Client: One feature stands out on this target, the DUF503 domain-containing protein from a Poribacteria bacterium: a lysine at the rim of an otherwise greasy strand surface. What does a nanobody need in order to use it? These are the starting sequences.

Target: MGPLPTVAYFHKGCGCESHPQLTDTFMHIGVCKIRLRIPESHSLKAKRRVVKSLIARLKNRFNIAIAEVEALEAHQFAILAAVSVSNDAVHLNKIISHLITFVETNVEAELVDYETEFFF
Starting nanobody: QVKLEESGGGSVQTGGSLRLTCAASGRTDSILLMGWFRQAPGKEREFVSGILWDGGVTGYADSVKGRFTISRDNAKNTVDLQMNSLKPEDTAIYYCAALTFVDLGGEVKPVFYWGQGTQVTVSS

Co-folded model of the target and the binder:
């Protein structure tokens, strides 16, 4: 068997019929793509300051890796991607839920929507 | 594109140690997670350990907890897997993996890059 393909696409989680077995030792990877609107921002500099501040606060509160991944040149929008890992699917879901709640309460950036994917 | 190269595999006796290294090159500024998977003959590839690029949060499969340690070197874009107290059940090809986001036709998507693999053999 040769090496796996260099590029692999992840599918959205929770598409399988059966629940994961509790005895499995596999690590779960959770990815959350978050769309933000920053209505008071009128320049890229102003947007990037708000995004940098939010990312710093998120990393301080949650065990995640996070970066801005889309809309980099937009003055009033940002798309962030956050990733976390756990061998406990319940814990991983809790991290993502609390992260979204924290974002929802942020006054400088409005949560537009989010999309969560879980990978094996 | 991200290129991953593993090194440090080899043969040891039960109870021995090995240290695997994975070097990432190319567009490494978008890596969010790196880790190790392994595949024994006749079995499916399984997760071994991962480390978040920011903050260094680590995860381990239950079968290796307490024996394996993953770490990273920010300056070199490398991750290491220190494997101690090795058992014959650890015999496998070990693959480095990196999760990144790439722009595919105007939409950024998560993409998983793989190394070529390095053989680890643990004899009785």
């Amino acid at each position: 068997m040769g090496p796996l393909p260099t590029v692999a696409y992840f599918h959205k989680g929770c598409g399988c019929e059966s629940h994961p077995q509790l005895t499995d030792t596999f690590m779960h990877i959770g990815v959350c793509k978050i769309r933000l609107r920053i209505p008071e921002s009128h320049s890229l500099k102003a947007k990037r300051r708000v995004v940098k501040s939010l990312i710093a606060r998120l990393k301080n509160r949650f065990n995640i890796a996070i970066a801005e991944v889309e809309a980099l040149e937009a003055h009033q929008f940002a798309i962030l991607a956050a990733v976390s890992v756990s061998n406990d699917a319940v814990h991983l879901n809790k991290i993502i839920s609390h992260l979204i709640t924290f974002v929802e309460t942020n006054v400088e950036a409005e949560l537009v929507d989010y999309e969560t994917e879980f990978f094996f | 594109q991200v290129k991953l190269e593993e090194s440090g595999g080899g043969s040891v006796q039960t109870g021995g140690s090995l240290r695997l290294t994975c070097a990432a090159s190319g567009r490494t500024d978008s890596i969010l997670l790196m880790g190790w998977f392994r595949q024994a003959p006749g079995k499916e590839r399984e997760f071994v350990s991962g480390i978040l690029w920011d903050g260094g949060v680590t995860g381990y499969a239950d079968s290796v907890k307490g024996r394996f340690t993953i770490s990273r070197d920010n300056a070199k874009n490398t991750v290491d897997l220190q494997m101690n107290s090795l058992k014959p059940e650890d015999t496998a090809i070990y693959y480095c993996a990196a999760l990144t986001f790439v722009d595919l036709g105007g939409e950024v998507k998560p993409v998983f890059y793989w190394g070529q693999g390095t053989q680890v053999t643990v004899s009785s």

Consultant: The lysine is target Lys59, and the nanobody's Asp54, in CDR2, forms a salt bridge with it. Beside it, binder Leu32, Leu52, Leu99 and Phe101 cover target strand residues such as Ala65, Val83 and Val31. Residues are numbered sequentially along each chain, not by an antibody scheme. Every structure and binding outcome discussed here is a model's computed prediction, not a laboratory measurement.

Client: Take p.Tyr113Ile, late in CDR3. How does that variant bind compared with the baseline?

Consultant: Tyr113 has no steady target contact. The variant is predicted to bind more tightly than the starting design, so it becomes the baseline. Ile113 makes no steady contact either. Elsewhere, binder Pro110 gains packing on target Val31, while binder Arg45 loses Leu4. These contacts don't really explain the gain.

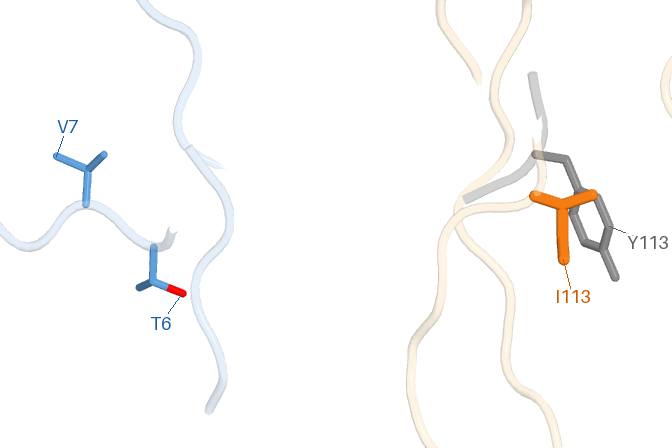
Close-up of p.Tyr113Ile near target Thr6 and Val7 (blue), with the old side chain in gray and the new one in orange. In every panel, a dashed line is a polar contact in that particular model; some don't hold up in repeat predictions, and the text doesn't count them.

Client: On that baseline, is p.Gly55Asn in CDR2 a favourable change for binding?

Consultant: Gly55 touches nothing steadily. The prediction is no, strongly unfavourable, and the baseline stands. The model doesn't settle on a reliable placement for the variant, so there are no new contacts to read, and the old ones offer no explanation.

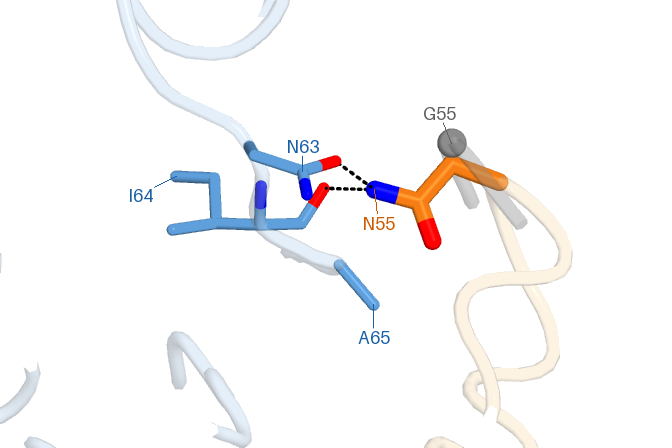
Close-up of p.Gly55Asn with target Asn63, Ile64 and Ala65.

Client: Does binding get worse or better with p.Gly50Ser + p.Phe101Leu?

Consultant: CDR2 Gly50 has no steady contact, whereas CDR3 Phe101 packs on target Val31, Val69 and Ala81. Much worse, most likely, according to the model; the baseline is unchanged. The new contacts can't be trusted. Leucine lacks phenylalanine's aromatic ring and may fill the greasy patch less well, but the pair leaves each substitution's share unknown.

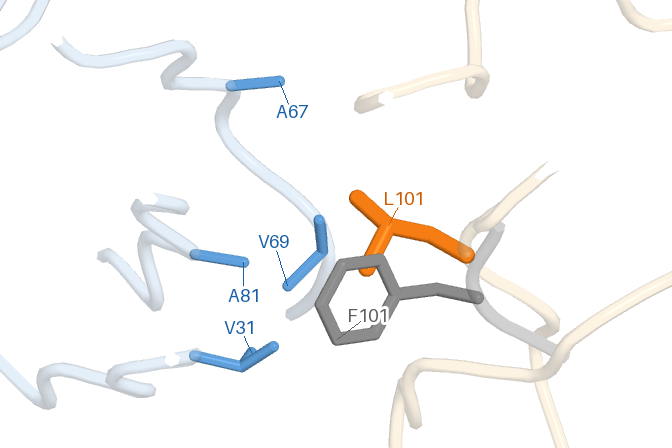
Close-up of p.Phe101Leu, laid onto the earlier design's pose, with target Val31, Ala67, Val69 and Ala81.

Client: And p.Phe101Tyr + p.Val108His, both in CDR3: a weaker or stronger partner?

Consultant: Phe101 has the greasy contacts just described. Val108 packs on target Glu70, and its backbone hydrogen-bonds to Lys33 and Glu70. The variant appears far weaker in the prediction, so it is dropped. No dependable interface emerges. Both new side chains are more polar, which may suit the greasy part of this surface poorly, though the two effects can't be separated.

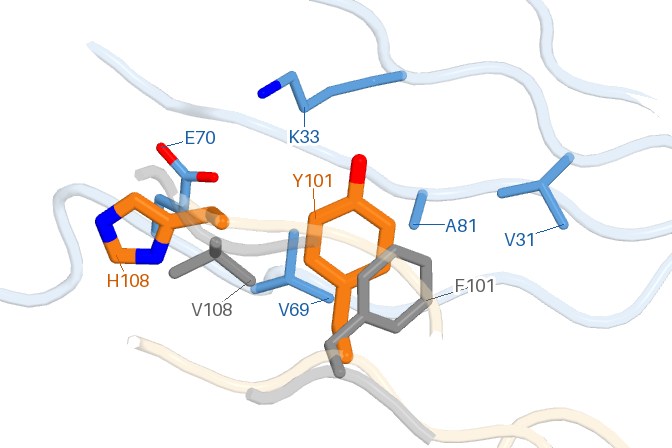
Close-up of p.Phe101Tyr + p.Val108His with target Val31, Lys33, Val69, Glu70 and Ala81.

Client: Back to the lysine. How does p.Asp54Ser compare with the baseline?

Consultant: Asp54 packs on target Lys59 and Ala65, forms the salt bridge with Lys59, and hydrogen-bonds through its side chain to the backbone of Ile66. The serine variant is predicted to bind more weakly, and the baseline stays. Ser54 keeps only a side-chain hydrogen bond, now to the backbone of Ile64. Being uncharged, it can't replace the salt bridge, a likely reason for the loss.

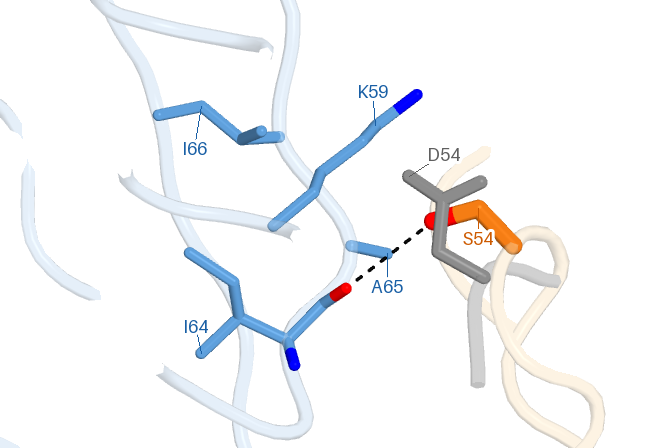
Close-up of p.Asp54Ser with target Lys59, Ile64, Ala65 and Ile66.

Client: Would p.Leu33Ala + p.Asp54Asn be favourable?

Consultant: CDR1 Leu33 packs on target Ile29, and Asp54 has the contacts just listed. No: the model rates the pair highly unfavourable, and it isn't carried forward. Its placement is too uncertain to give contacts. Alanine offers less greasy surface and asparagine has no charge; either loss could matter, but this trial can't apportion them.

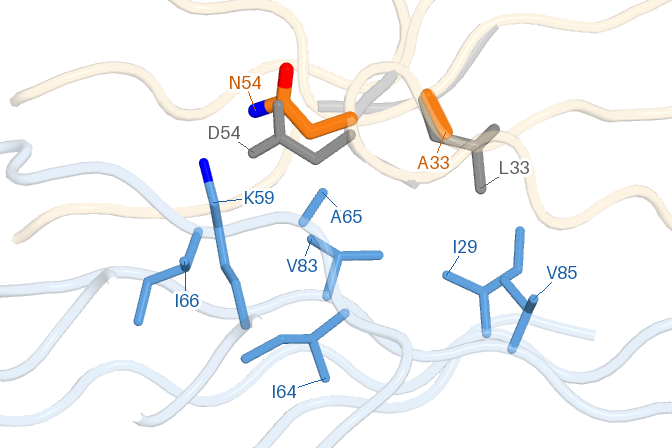
Close-up of p.Leu33Ala + p.Asp54Asn, laid onto the earlier design's pose, with target Ile29, Lys59, Ile64, Ala65, Ile66, Val83 and Val85.

Client: What if position 33 gets larger, in p.Leu33Trp + p.Phe112Ser? Better or worse?

Consultant: Leu33 sits on target Ile29, and CDR3 Phe112 packs on Phe119 and Phe120. Much worse, most likely, by the prediction, and the baseline holds. Again, no reliable new contacts can be named. Tryptophan may be too bulky here, and serine is small and polar where a ring met other rings; the blame can't be divided.

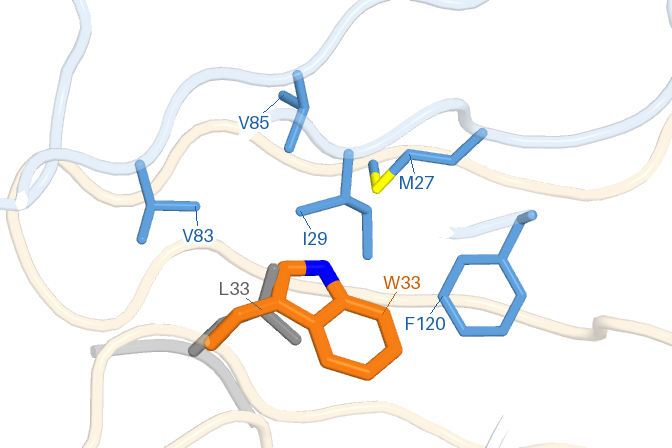
Close-up of p.Leu33Trp with target Met27, Ile29, Val83, Val85 and Phe120.

Client: Is p.Leu32Glu + p.Leu99Ala a stronger or weaker partner?

Consultant: CDR1 Leu32 packs on target Ala65, Ala81 and Val83; CDR3 Leu99 packs on Val83 and Phe119. The double variant is modelled as far weaker and is set aside. Its interface can't be read with confidence. A negative charge among greasy residues is a plausible problem, as is alanine's smaller surface, but neither is isolated.

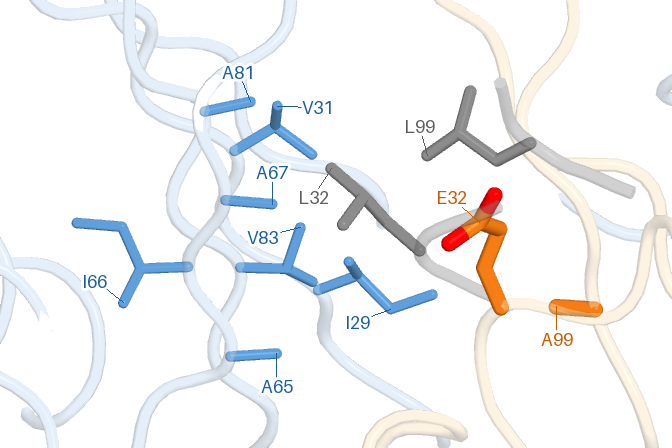
Close-up of p.Leu32Glu + p.Leu99Ala with target Ile29, Val31, Ala65, Ile66, Ala67, Ala81 and Val83.

Client: How does p.Gly59Ala + p.Glu107Leu bind relative to the baseline?

Consultant: CDR2 Gly59 only grazes target Met27. CDR3 Glu107 forms a salt bridge with Lys33, although the like-charged Glu115 is close by. Binding is predicted to be much weaker, so the baseline remains. The model gives no trustworthy pose. Leucine can't form a salt bridge, which may contribute, but the glycine change came with it.

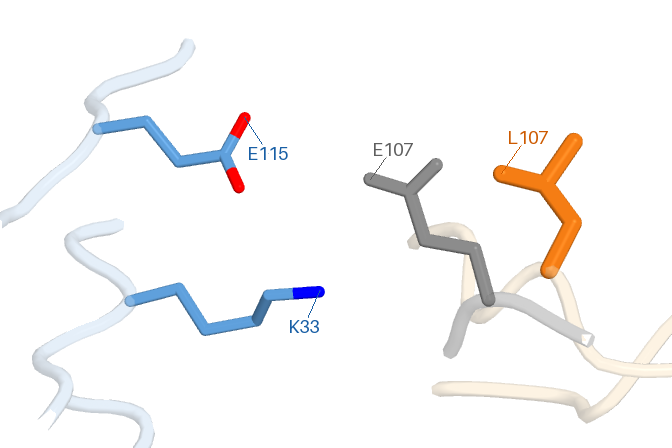
Close-up of p.Glu107Leu, laid onto the earlier design's pose, with target Lys33 and Glu115.

Client: If position 32 stays nonpolar, is p.Leu32Pro + p.Leu99Ile favourable?

Consultant: The two leucines have the same contacts as before. The model's answer is no, highly unfavourable, and the baseline is kept. Once more the new contacts are unresolved. Proline is nonpolar but rigid, so it may not present itself as leucine does; the isoleucine's part is unknown.

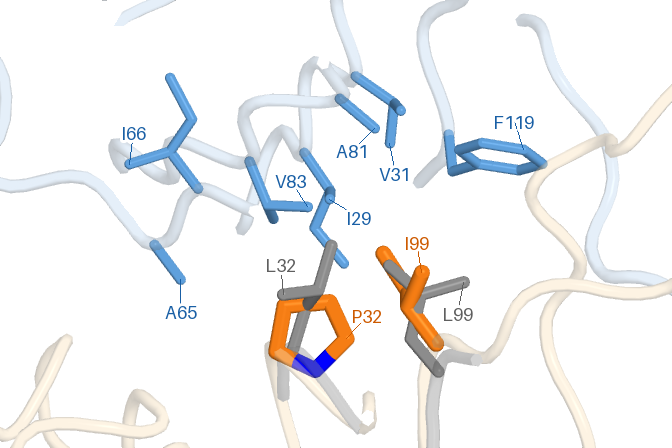
Close-up of p.Leu32Pro + p.Leu99Ile with target Ile29, Val31, Ala65, Ile66, Ala81, Val83 and Phe119.

Client: CDR2 also carries a tryptophan. Does p.Trp53Arg make binding worse or better?

Consultant: Trp53 makes only marginal contact with target Ala65. Much better, most likely, in the model's view, and this variant becomes the baseline. Arg53's side chain hydrogen-bonds to the backbone of Ile66. The pose shifts: binder Leu33 now also packs on Val83 and Val85, and Leu52 on Asn63, while Asp54 loses Ala65. A polar side chain gaining a hydrogen bond is a likely part of the benefit.

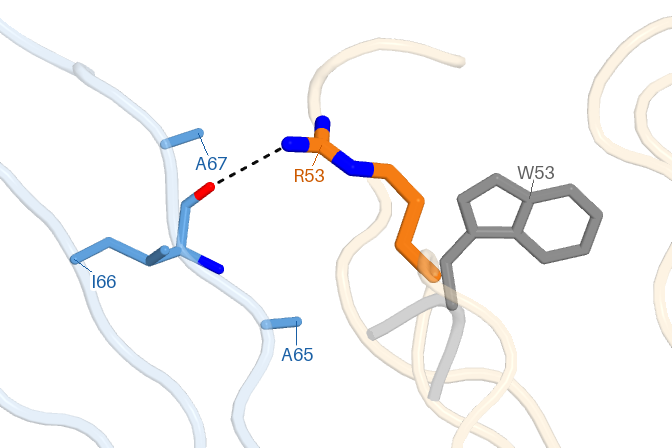
Close-up of p.Trp53Arg with target Ala65, Ile66 and Ala67.

Client: On this arginine baseline, is p.Arg53Gly + p.Gly56Leu a weaker or stronger partner?

Consultant: Arg53 has its bond to Ile66, and Gly56 barely meets target Asn63. The pair appears weaker in the prediction, so the arginine stays. Gly53 just brushes Ala65, and Leu56 finds no steady contact. Binder Leu33 also loses Val85, and Asp54 its packing on Lys59. Glycine has no side chain to replace arginine's hydrogen bond, a probable factor, though Leu56 may matter too.

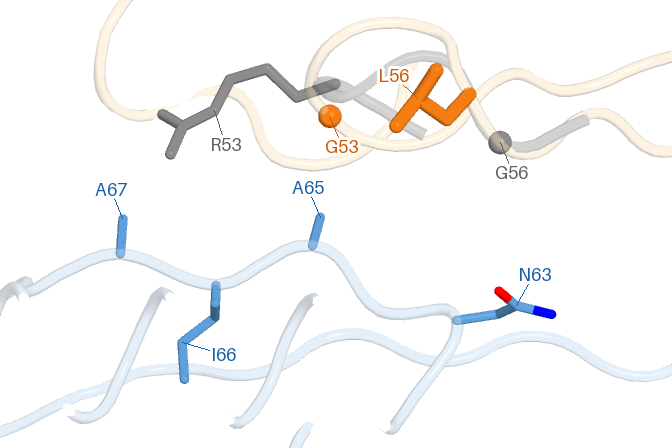
Close-up of p.Arg53Gly + p.Gly56Leu with target Asn63, Ala65, Ile66 and Ala67.

Client: How does p.Leu32Gln, on its own, compare with the baseline?

Consultant: Leu32 still packs on target Ala65, Ala81 and Val83. The variant is predicted to bind more weakly and isn't adopted. Gln32 keeps only Val83. The pose shifts, costing Leu33 its contact with Val83 and Arg53 its hydrogen bond, although Gly56's backbone gains one to Asn63. A polar side chain probably suits this greasy patch less well.

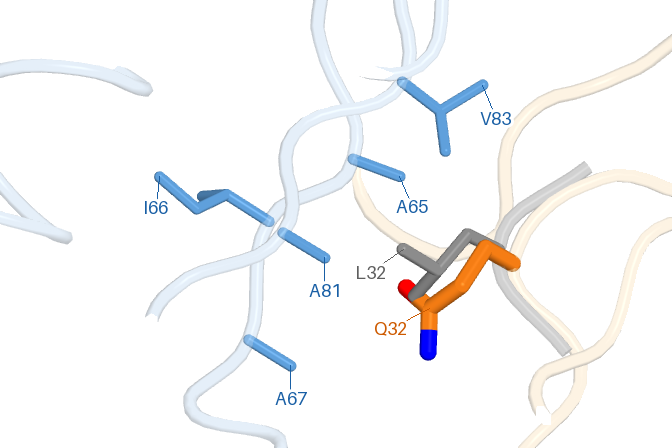
Close-up of p.Leu32Gln with target Ala65, Ile66, Ala67, Ala81 and Val83.

Client: Is p.Thr58Val in CDR2 favourable?

Consultant: Thr58 packs on target Val85. The prediction is unfavourable, and the threonine is retained. Val58 packs on Val85 too, but binder Leu33 loses that same residue. That is a small change, and it doesn't fully explain the result.

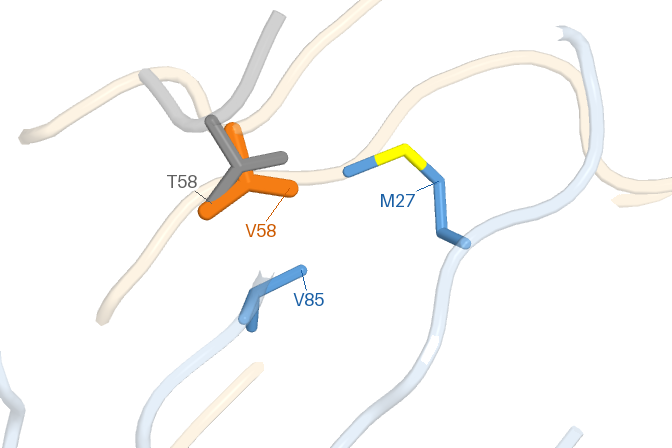
Close-up of p.Thr58Val with target Met27 and Val85.

Client: Now p.Leu33Ala by itself: better or worse?

Consultant: Leu33 packs on target Ile29, Val83 and Val85. Much worse, most likely, as modelled, and the baseline stands. No new contacts can be assigned reliably. With nothing else changed, the loss follows from this substitution, probably because alanine is too small to cover those three residues.

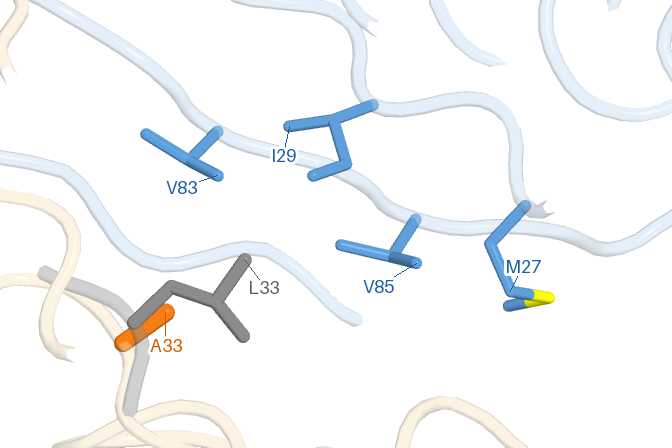
Close-up of p.Leu33Ala with target Met27, Ile29, Val83 and Val85.

Client: Asparagine returns in p.Gly55Asn + p.Ile113Tyr, which also restores the original tyrosine. Stronger or weaker?

Consultant: Gly55 has no steady contact, and Ile113 only skims target Thr6. The pair appears stronger in the prediction and becomes the baseline. Asn55's side chain hydrogen-bonds to the backbone of Ile64; Tyr113 has no steady contact. In a shifted pose, binder Phe37 gains Leu4 and Ile29 and Arg45 gains Met1, while Leu52 loses Asn63, Thr58 loses Val85 and Leu99 loses Phe119. The new hydrogen bond may help, but the pair doesn't isolate it. The same asparagine did badly earlier, beside Trp53 and Ile113, so its effect seems to depend on its surroundings.

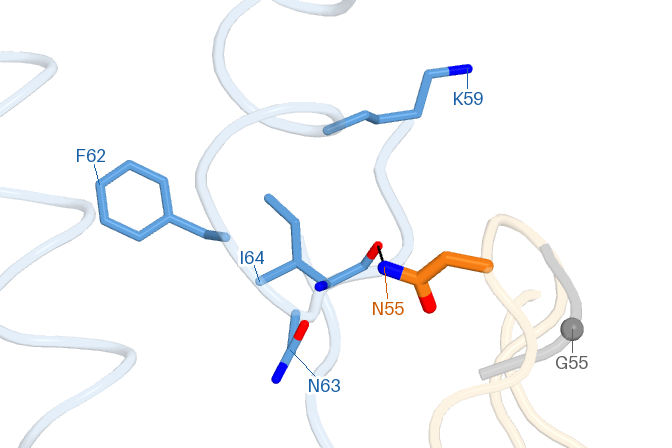
Close-up of p.Gly55Asn with target Lys59, Phe62, Asn63 and Ile64.

Client: How does p.Thr58Phe + p.Val108Phe bind compared with that?

Consultant: Thr58 now lies at the margin of target Val85 and Asn87. Val108 packs on Val69 and Glu70, with backbone hydrogen bonds to Lys33 and Glu70. The variant is predicted to bind far more weakly, so it is rejected. Phe58 packs on Met27 and Val85, and Phe108 keeps its packing but loses the bond to Lys33. The pose shifts, and binder Leu33 loses Val83 and Val85. The added bulk may force that shift, but which ring is responsible is unclear.

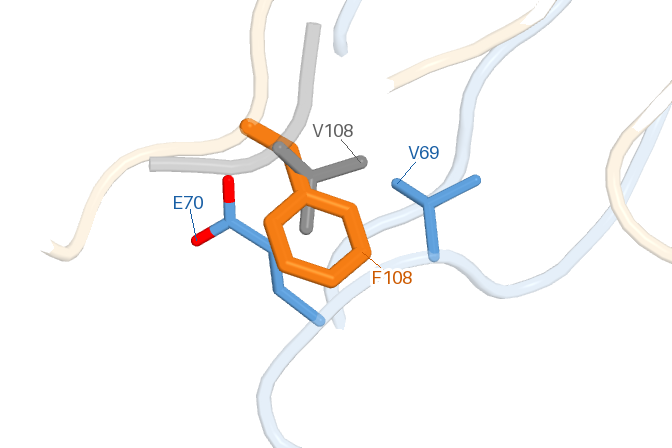
Close-up of p.Val108Phe with target Val69 and Glu70.

Client: And is p.Asn55Tyr favourable?

Consultant: Asn55 has its side-chain hydrogen bond to the backbone of target Ile64. The model says unfavourable, and the asparagine is kept. Tyr55 packs on Asn63 instead. Binder Phe37 loses Leu4 and Ile29, and Arg45 loses Met1, despite new packing by Leu32 on Ile66, Phe37 on Phe120 and Phe47 on Met27. The larger aromatic side chain probably can't stand in for asparagine's small polar one.

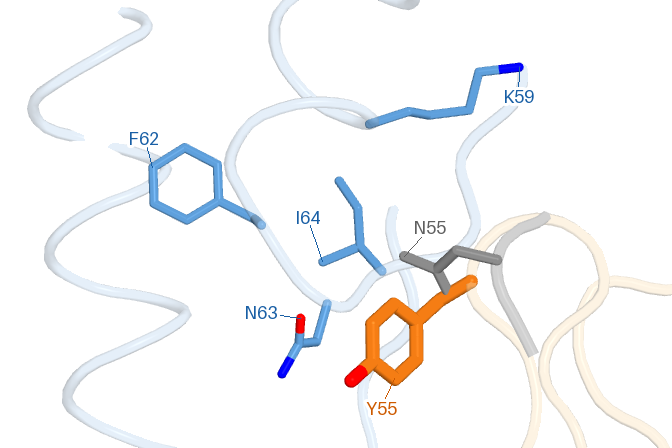
Close-up of p.Asn55Tyr with target Lys59, Phe62, Asn63 and Ile64.

Client: Which design comes out best overall?

Consultant: The one carrying p.Trp53Arg + p.Gly55Asn, with Tyr113 as at the start. It is predicted to bind far better than the starting design.

Best design: QVKLEESGGGSVQTGGSLRLTCAASGRTDSILLMGWFRQAPGKEREFVSGILRDNGVTGYADSVKGRFTISRDNAKNTVDLQMNSLKPEDTAIYYCAALTFVDLGGEVKPVFYWGQGTQVTVSS

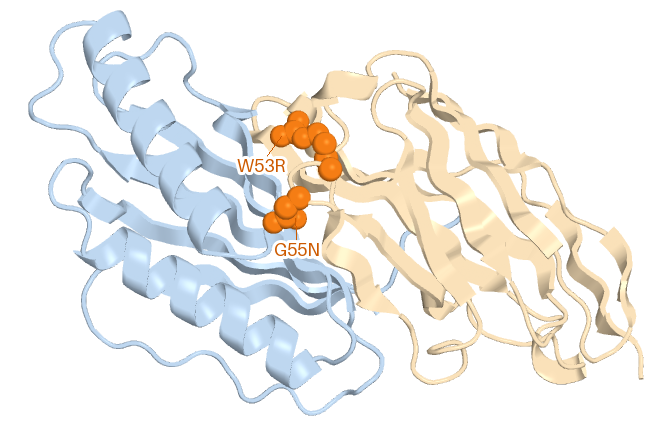
The whole final complex, with the target in pale blue, the binder in pale orange, and the side chains that differ from the start as orange spheres.

Client: So what does this target want from a binder?

Consultant: The predictions favor a greasy centre with polar contacts at its edge. Leucine suits position 33 best: alanine alone costs a great deal. It also suits position 32, where glutamine alone weakens predicted binding and glutamate and proline fail in pairs. Phe101, Leu99 and Phe112 fill the neighbouring greasy surface, but their replacements were only tried in combinations, so their individual importance is less certain.

At the edge, position 54 favors aspartate, whose negative charge suits target Lys59. Position 53 favors arginine over tryptophan, and position 55 favors asparagine over tyrosine once that arginine is present. Both reach backbone on the target's 64 to 66 stretch. Glu107 opposite Lys33 looks worth keeping, with the same caution about paired changes.

What to avoid is polar or undersized side chains in the greasy centre, loss of the charge at position 54, and extra bulk at positions 55 and, more tentatively, 58 and 108. Position 113 remains unexplained: isoleucine helped at first, yet the best design has tyrosine. Whether any of these designs truly binds is still unknown.